# Fitting a nanobody to a Halobacterium HTH domain protein

The target is a helix-turn-helix (HTH) domain protein from Halobacterium. The site spans helices, strands and nearby loops, which a nanobody meets mainly through its loops CDR1, CDR2 and CDR3.

Target sequence: MSQSQLAAPSRTADDDDSDITATGELMQRILDAFDDAECRQILESTDDAALTAGEIADECDLPSSTAYRKIDRLTEAGLLSETLRIRRSGKHVSEYTCTVDDVTLSVSHNGVEATLSCTPTDAGTAGPAQPFAD

Starting nanobody: EVQLLESGGGLVQPGGSLRLSCAASGFIFYFFTVSWVRQAPGKGPEWVSGIDNYEGEIYYAASVKGRFTISRDNSKNTLYLQMNSLRAEDTAVYYCARGGDDDPDDDGDPRGQGTLVTVSS

Backbone model:
């Protein structure tokens, strides 16, 4: 119960496919991720491709442990989506894709919000979890 | 801060059934792939099943496919494993883990303390 104060992000209705509205701690995690150059590199490398952590480390020239830490940070911010792949060896490995097309910051009387949007592509069924993208 | 708490283990006869639960807190549960991993006495850990973030795709190790069913309830931050047709070789401590990667270079995905399942006549 002690950690349940993290608010689940809300989804907007009907006017887009999978917007996530973030305030408070989640908004701060999104901002911190974009402030980090290596996190931005990872987002760029996963924009059009599903990559394993090893592939991300190689493409971004990062040690494996650093890549895993940055991937965790990005996933906690809702910016990467993890899916599993079975390799020929029978091992299970995670692949990561950037789930976000745009991040919009909005300021109003009610405070500051970050909106994560995922615009549908023609790519069919590949990519992040199906429930929030058509 | 991240906490995963497994429950539902016990002693069961071969052919029996058990349902495991994992209560998660300290992170936004539906952002993450979550997995069941088991460790039999004297053996290394074995990945059992995983379910992608949100209500995504489901994966099983060949040894449990058709007998085990993973599911998640994102509104309750809970992961489940329904285990049917249990066999002696399913005896293990079962762990709930955040993430699904079995890469040995991973710096330690969070996991719980485990729940013991014993299948014995």
């Amino acid at each position: 119960m002690s950690q349940s104060q993290l608010a689940a992000p809300s989804r907007t209705a009907d006017d887009d496919d999978s917007d996530i509205t973030a305030t408070g701690e989640l908004m701060q995690r999104i901002l911190d991720a974009f402030d980090d150059a290596e996190c931005r590199q990872i987002l760029e490398s996963t924009d059009d491709a599903a990559l394993t952590a090893g592939e991300i480390a190689d493409e971004c020239d990062l040690p494996s442990s650093t890549a895993y830490r940055k991937i965790d940070r990005l996933t906690e911010a809702g910016l990467l989506s993890e899916t599993l792949r079975i390799r020929r060896s029978g091992k299970h490995v995670s692949e990561y894709t950037c789930t976000v097309d745009d991040v919009t910051l909005s300021v109003s009387h009610n405070g500051v919000e970050a909106t994560l949007s995922c615009t549908p592509t023609d790519a069919g069924t590949a990519g992040p979890a199906q429930p929030f993208a058509d | 801060e991240v906490q995963l708490l497994e429950s539902g283990g016990g002693l069961v006869q071969p052919g029996g059934s058990l349902r495991l639960s994992c209560a998660a807190s300290g992170f936004i549960f539906y952002f993450f792939t979550v997995s069941w991993v088991r460790q039999a006495p004297g053996k290394g850990p074995e990945w059992v099943s995983g379910i992608d973030n949100y209500e995504g795709e489901i994966y099983y190790a060949a040894s449990v496919k058709g007998r085990f069913t993973i599911s998640r309830d994102n509104s309750k931050n809970t992961l489940y494993l329904q285990m049917n047709s249990l066999r002696a070789e399913d005896t293990a401590v079962y762990y709930c883990a955040r993430g699904g990667d079995d890469d040995p270079d991973d710096d330690g995905d969070p996991r719980g303390q485990g729940t013991l399942v014993t299948v014995s006549s």

Numbering runs sequentially along each chain and follows no antibody scheme. All structures and binding outcomes here are computed predictions, with no laboratory measurement behind them. Each mutant is made from the current lead, initially the starting nanobody, and compared with it.

## The binding loops across the site

Problem: Binder Tyr30 rests on target Pro9, Phe32 on target Thr75 and Glu76, and Tyr54 on target Arg11. Binder Asp52 touches target Thr83 and hydrogen-bonds to the Leu84 backbone. What does Tyr30Arg + Phe32Tyr + Asp52Asn + Tyr54Val do?

Solution: The predicted effect is strongly negative, and no reliable pose emerges. Losing aromatic packing may matter, but no single edit can be blamed.

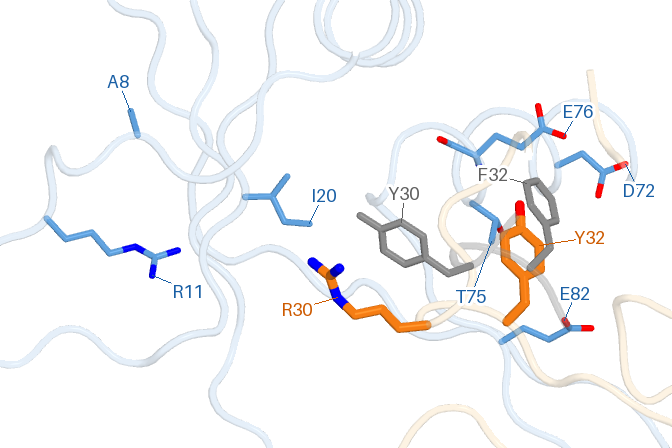
Phe32Tyr and Tyr30Arg, with old side chains gray and new ones orange, near target Arg11, Thr75 and Glu76 in blue. Throughout, dashed lines are the polar contacts of just the one model drawn; the text follows the consensus of the predictions, so the two can differ.

Problem: The backbone of binder Gly100, in CDR3, hydrogen-bonds to target Glu82. How does Gly100Pro fare?

Solution: This mutant is predicted to bind far more weakly and cannot be placed with confidence. Proline lacks a backbone NH and stiffens the chain, which may be costly in this sequence context.

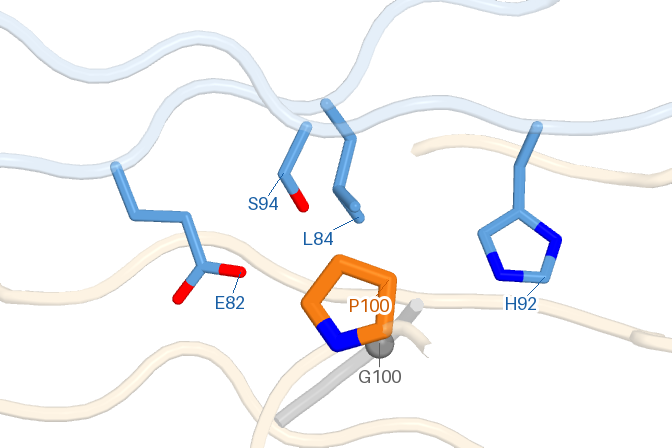
Gly100Pro beside target Glu82, Leu84 and His92.

Problem: Binder Ile28, in CDR1, lies against target Pro9 and Leu26. What follows from Ile28Thr?

Solution: The predicted effect is negative, with an uncertain pose. On its own, the smaller, polar threonine may give up hydrophobic contact without compensation.

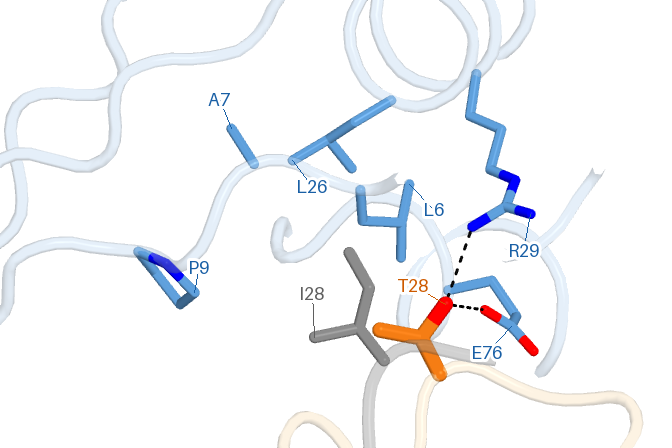
Ile28Thr among target Pro9, Leu26, Arg29 and Glu76.

Problem: Binder Asp107, in CDR3, only grazes target Ser65. What happens with Asp107Leu?

Solution: Much weaker binding is predicted, without a dependable pose. So faint an original contact does not explain the loss.

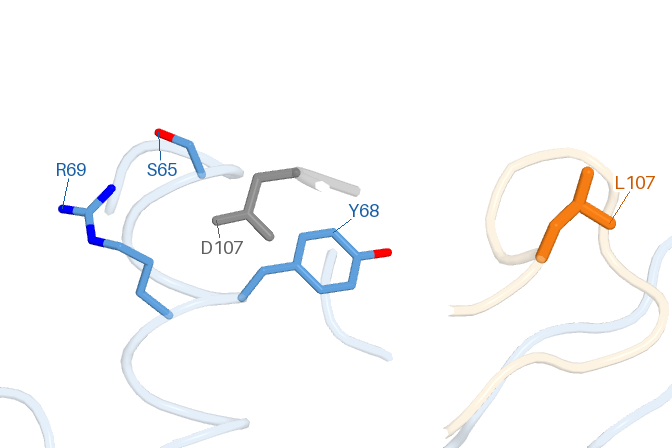
Asp107Leu, laid onto the earlier design's pose, near target Ser65, Tyr68 and Arg69.

Problem: Binder Gly26 brushes target Gln3 and Leu6, while binder Glu55 has no lasting contact. Binder Thr33 touches target Glu82 and Leu84 and, like binder Gly100, hydrogen-bonds to Glu82. What of Gly26Thr + Thr33Lys + Glu55Leu + Gly100Phe?

Solution: The predicted effect is strongly negative, so the starting nanobody remains the current lead. The pose is unresolved, though bulky side chains at 33 and 100 might crowd the target strand.

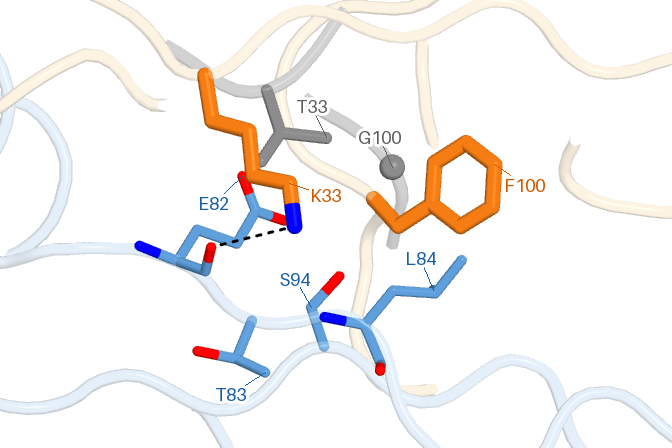
Thr33Lys and Gly100Phe near target Glu82, Leu84 and Ser94.

## The acidic patch and neighboring strands

Problem: Binder Ile28 contacts target Pro9 and Leu26, and binder Phe32 contacts target Thr75 and Glu76. Binder Asp52 and Gly100 hydrogen-bond to target Leu84 and Glu82, respectively. How does Ile28Thr + Phe32Arg + Asp52Asn + Gly100Pro compare?

Solution: It is predicted to bind more tightly and becomes the current lead. Thr28 hydrogen-bonds to target Arg29 and Glu76, and Arg32 forms salt bridges with target Asp72, Glu76 and Glu82. Asn52 keeps the aspartate's contacts. Pro100 nestles against target Leu84, His92, Val93 and Ser94, while binder Asp101 leaves Val93.

Ile28Thr and Gly100Pro are each unfavorable alone, so context matters. Arginine's positive charge may anchor the nanobody on the acidic patch in a way that suits them, but this mutant cannot separate the contributions.

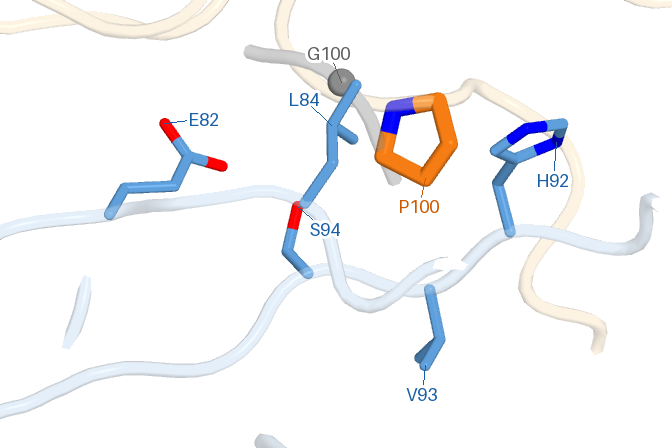
Gly100Pro with target Glu82, Leu84, His92, Val93 and Ser94.

Problem: Binder Asp102, in CDR3, leans on target His92. What does Asp102Thr change?

Solution: The predicted effect is positive, and the edit joins the current lead. Thr102 only skims target Gly90 and Lys91, while binder Tyr54 regains target Arg11. Shedding a charge from the very acidic CDR3 may help, but the local contacts offer little explanation.

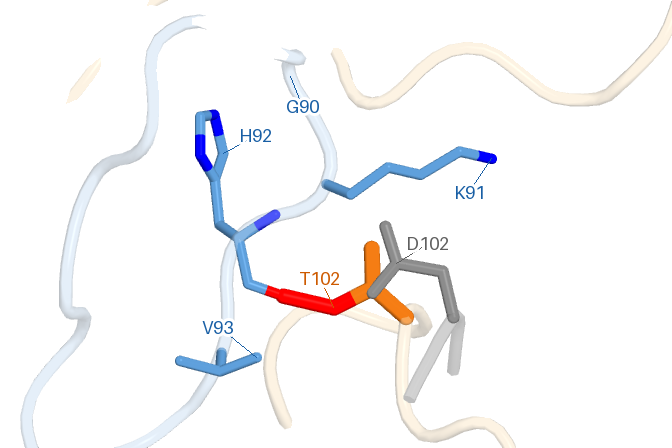
Asp102Thr beside target Gly90, Lys91 and His92.

Problem: Binder Thr28 hydrogen-bonds to target Arg29 and Glu76, and binder Arg32 pairs with the acidic patch. Binder Pro100 sits on target Leu84, His92 and Val93, and binder Thr102 brushes target Gly90 and Lys91. What comes of Thr28Ser + Arg32Tyr + Pro100Ala + Thr102Gly?

Solution: The mutant is predicted to bind more weakly. In a shifted pose, Ser28 keeps the hydrogen bonds, Ala100 touches target Leu84 and bonds to Glu82, and Gly102 grazes target His92. Tyr32 offers hydrogen bonds in place of salt bridges, one plausible cost among several.

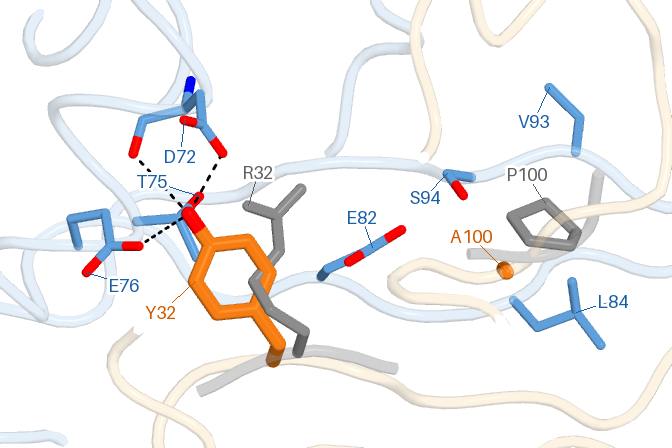
Arg32Tyr and Pro100Ala near target Asp72, Glu76, Glu82 and Leu84.

Problem: Binder Thr102 lightly contacts target Gly90 and Lys91. What does Thr102Gly do alone?

Solution: Its predicted effect is negative. Gly102 holds no steady contact, and as the pose moves, binder Tyr59 loses target Ile86 while binder Phe31 gains target Ala77. Glycine may leave the loop too flexible.

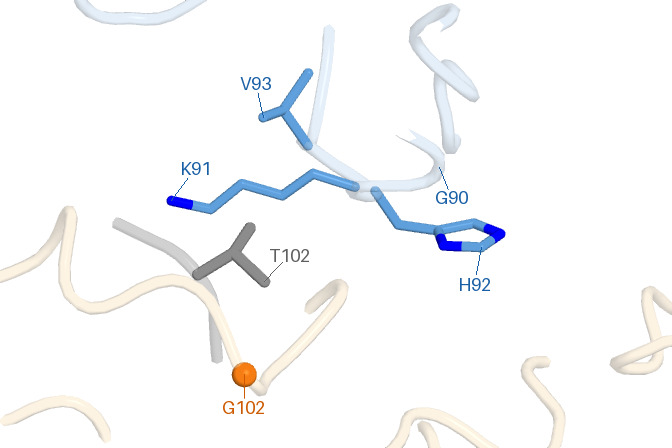
Thr102Gly near target Gly90, Lys91 and His92.

Problem: Binder Arg32 makes salt bridges with target Asp72, Glu76 and Glu82. How does Arg32Tyr fare by itself?

Solution: It is predicted to bind much more weakly. Tyr32 hydrogen-bonds to Asp72 and Glu76 in an altered pose, but a neutral side chain apparently cannot replace the charge pairing. The loss exceeds that of the combined mutant containing this edit, so effects do not simply add.

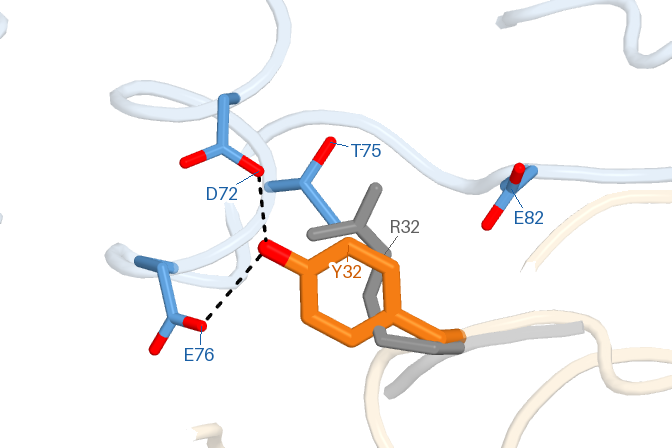
Arg32Tyr facing target Asp72, Thr75, Glu76 and Glu82.

Problem: Binder Pro100 rests against target Leu84, His92 and Val93. What is the effect of Pro100Glu?

Solution: The predicted effect is strongly negative, leaving no trustworthy pose. Glutamate probably suits neither this partly hydrophobic surface nor the nearby target Glu82.

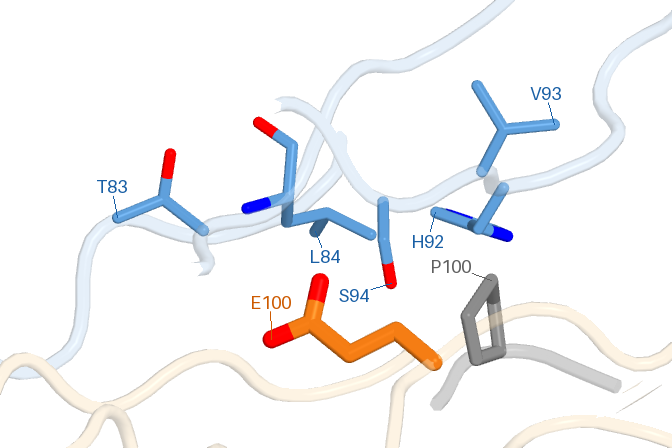
Pro100Glu beside target Leu84, His92 and Val93.

## CDR2 and the rim of the site

Problem: Binder Thr28 bonds to target Arg29 and Glu76, while its neighbor Phe29 has no stable target contact. Binder Thr33 holds target Glu82 and Leu84, and binder Tyr59 covers target Leu84 and Ile86. What does Thr28Asn + Phe29Asn + Thr33Arg + Tyr59Gln do?

Solution: Far weaker binding is predicted, and the placement is uncertain. Arginine, like lysine earlier, may be too long for position 33, though losing the aromatic rings could also contribute.

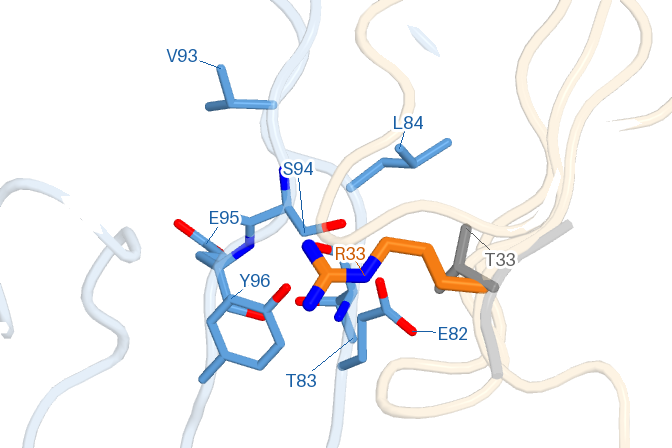
Thr33Arg, laid onto the earlier design's pose, near target Glu82, Leu84 and Ser94.

Problem: Binder Thr28 bonds to target Arg29 and Glu76, and binder Thr102 skims target Gly90 and Lys91. Binder Glu57 touches target Ala129, and binder Ile58 grazes target Ala129 through Pro131. How does Thr28Ser + Glu57Asn + Ile58Thr + Thr102Ser compare?

Solution: The predicted effect is negative. The pose shifts, with Ser28 retaining the hydrogen bonds and Ser102 meeting target His92. Asn57 and Thr58 let go of the target's tail, which may account for part of the loss.

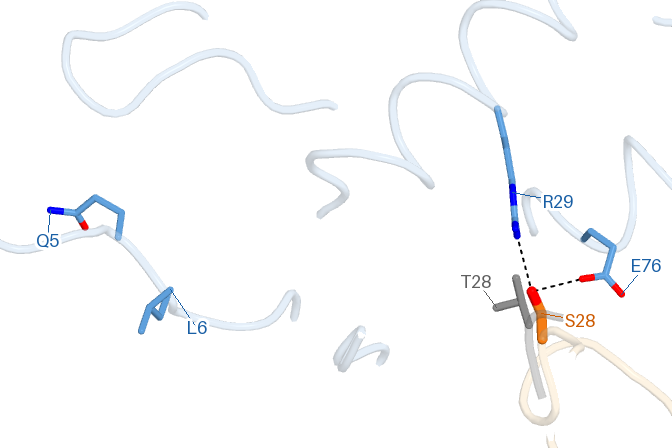
Thr28Ser with target Arg29 and Glu76.

Problem: Binder Asn53, in CDR2, now makes only glancing contact with target Ser81 and Glu82. What follows from Asn53Gly?

Solution: This mutant is predicted to bind more tightly and takes over as the current lead. Gly53 itself has no steady contact. The pose adjusts so that binder Asp103 and Asp106 gain packing with target Val93 and Tyr68, while binder Tyr30 and Tyr54 lose target Ala8 and Arg11. Removing the side chain may let CDR3 settle more closely.

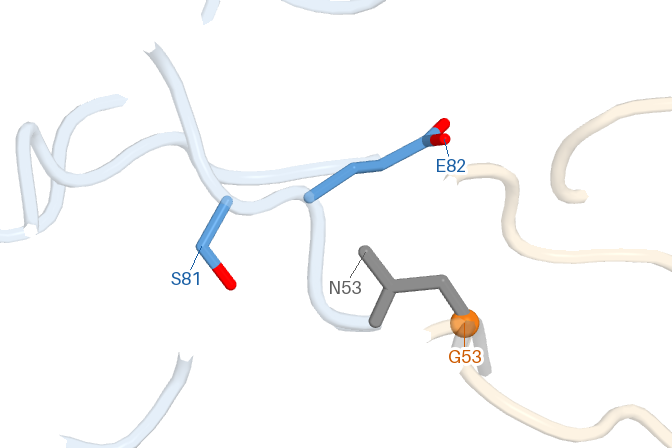
Asn53Gly next to target Ser81 and Glu82.

Problem: Binder Tyr30 and Tyr54 touch target Pro9 and Phe132, respectively. Binder Thr102 now lies on target Lys91 and bonds to the His92 backbone, and binder Asp106 both touches and hydrogen-bonds to target Tyr68. What of Tyr30Trp + Tyr54Asn + Thr102Glu + Asp106Met?

Solution: The predicted effect is strongly negative. Trp30 spreads over target Leu6 through Pro9, Asn54 bonds to target Arg11, and Glu102 forms a salt bridge with target Lys91. However, the pose shifts, Met106 lacks the backbone bond to Tyr68, and binder Thr28 releases target Arg29. These losses may outweigh the new contacts.

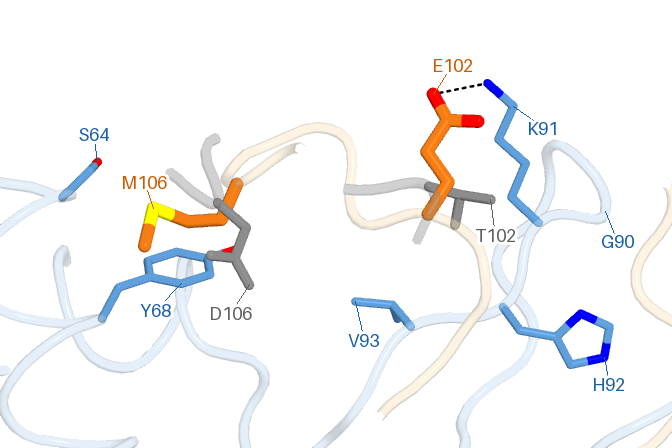
Thr102Glu and Asp106Met near target Tyr68, Lys91 and His92.

Problem: Binder Phe31 lies against target Leu26, Glu76 and Gly78, while binder Gly53 has no regular partner. Binder Tyr54 and Asp105 touch target Phe132 and Tyr68, respectively. How does Phe31Tyr + Gly53Lys + Tyr54Phe + Asp105Ile fare?

Solution: It is predicted to bind far more weakly. In a changed pose, Tyr31 leaves Leu26 and bonds to the target's Leu80 backbone, and Lys53 bonds to target Ser81. Phe54 and Ile105 keep no steady contact, and binder Thr28 loses target Arg29. The new bonds may draw the nanobody away from a better fit.

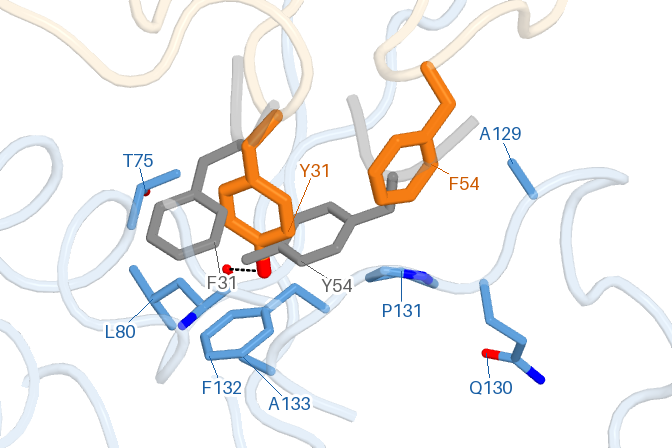
Phe31Tyr and Tyr54Phe near target Thr75, Leu80 and Phe132.

## The interface as a whole

The best design carries Ile28Thr + Phe32Arg + Asp52Asn + Asn53Gly + Gly100Pro + Asp102Thr. It is predicted to bind far more tightly than the starting nanobody, with a confidently modelled interface.

Final nanobody: EVQLLESGGGLVQPGGSLRLSCAASGFTFYFRTVSWVRQAPGKGPEWVSGINGYEGEIYYAASVKGRFTISRDNSKNTLYLQMNSLRAEDTAVYYCARGPDTDPDDDGDPRGQGTLVTVSS

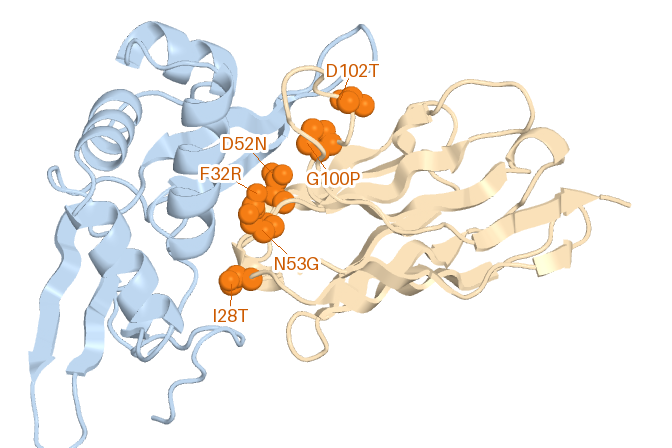
The final complex, with the target pale blue, the binder pale orange and side chains that differ from the start as orange spheres.

The predictions most clearly favor arginine at binder position 32, facing target Asp72, Glu76 and Glu82. Alongside it they accept a small hydrogen-bonding threonine at 28 and a compact, nonpolar proline at 100, although neither helps alone in the starting nanobody. Single edits also favor glycine over asparagine at 53, and threonine over aspartate or glycine at 102.

The favored design holds the target strand with short, polar Thr33 and Asn52, keeps aromatic packing from Phe31 and Tyr59, and pairs binder Arg98 with target Asp72, though these residues are not tested individually. The predictions argue against tyrosine at 32, glutamate at 100 and leucine at 107, and less certainly against long, positive side chains at 33. They also disfavor mutants that gain contacts at the rim while loosening the hold on target Arg29 and Tyr68.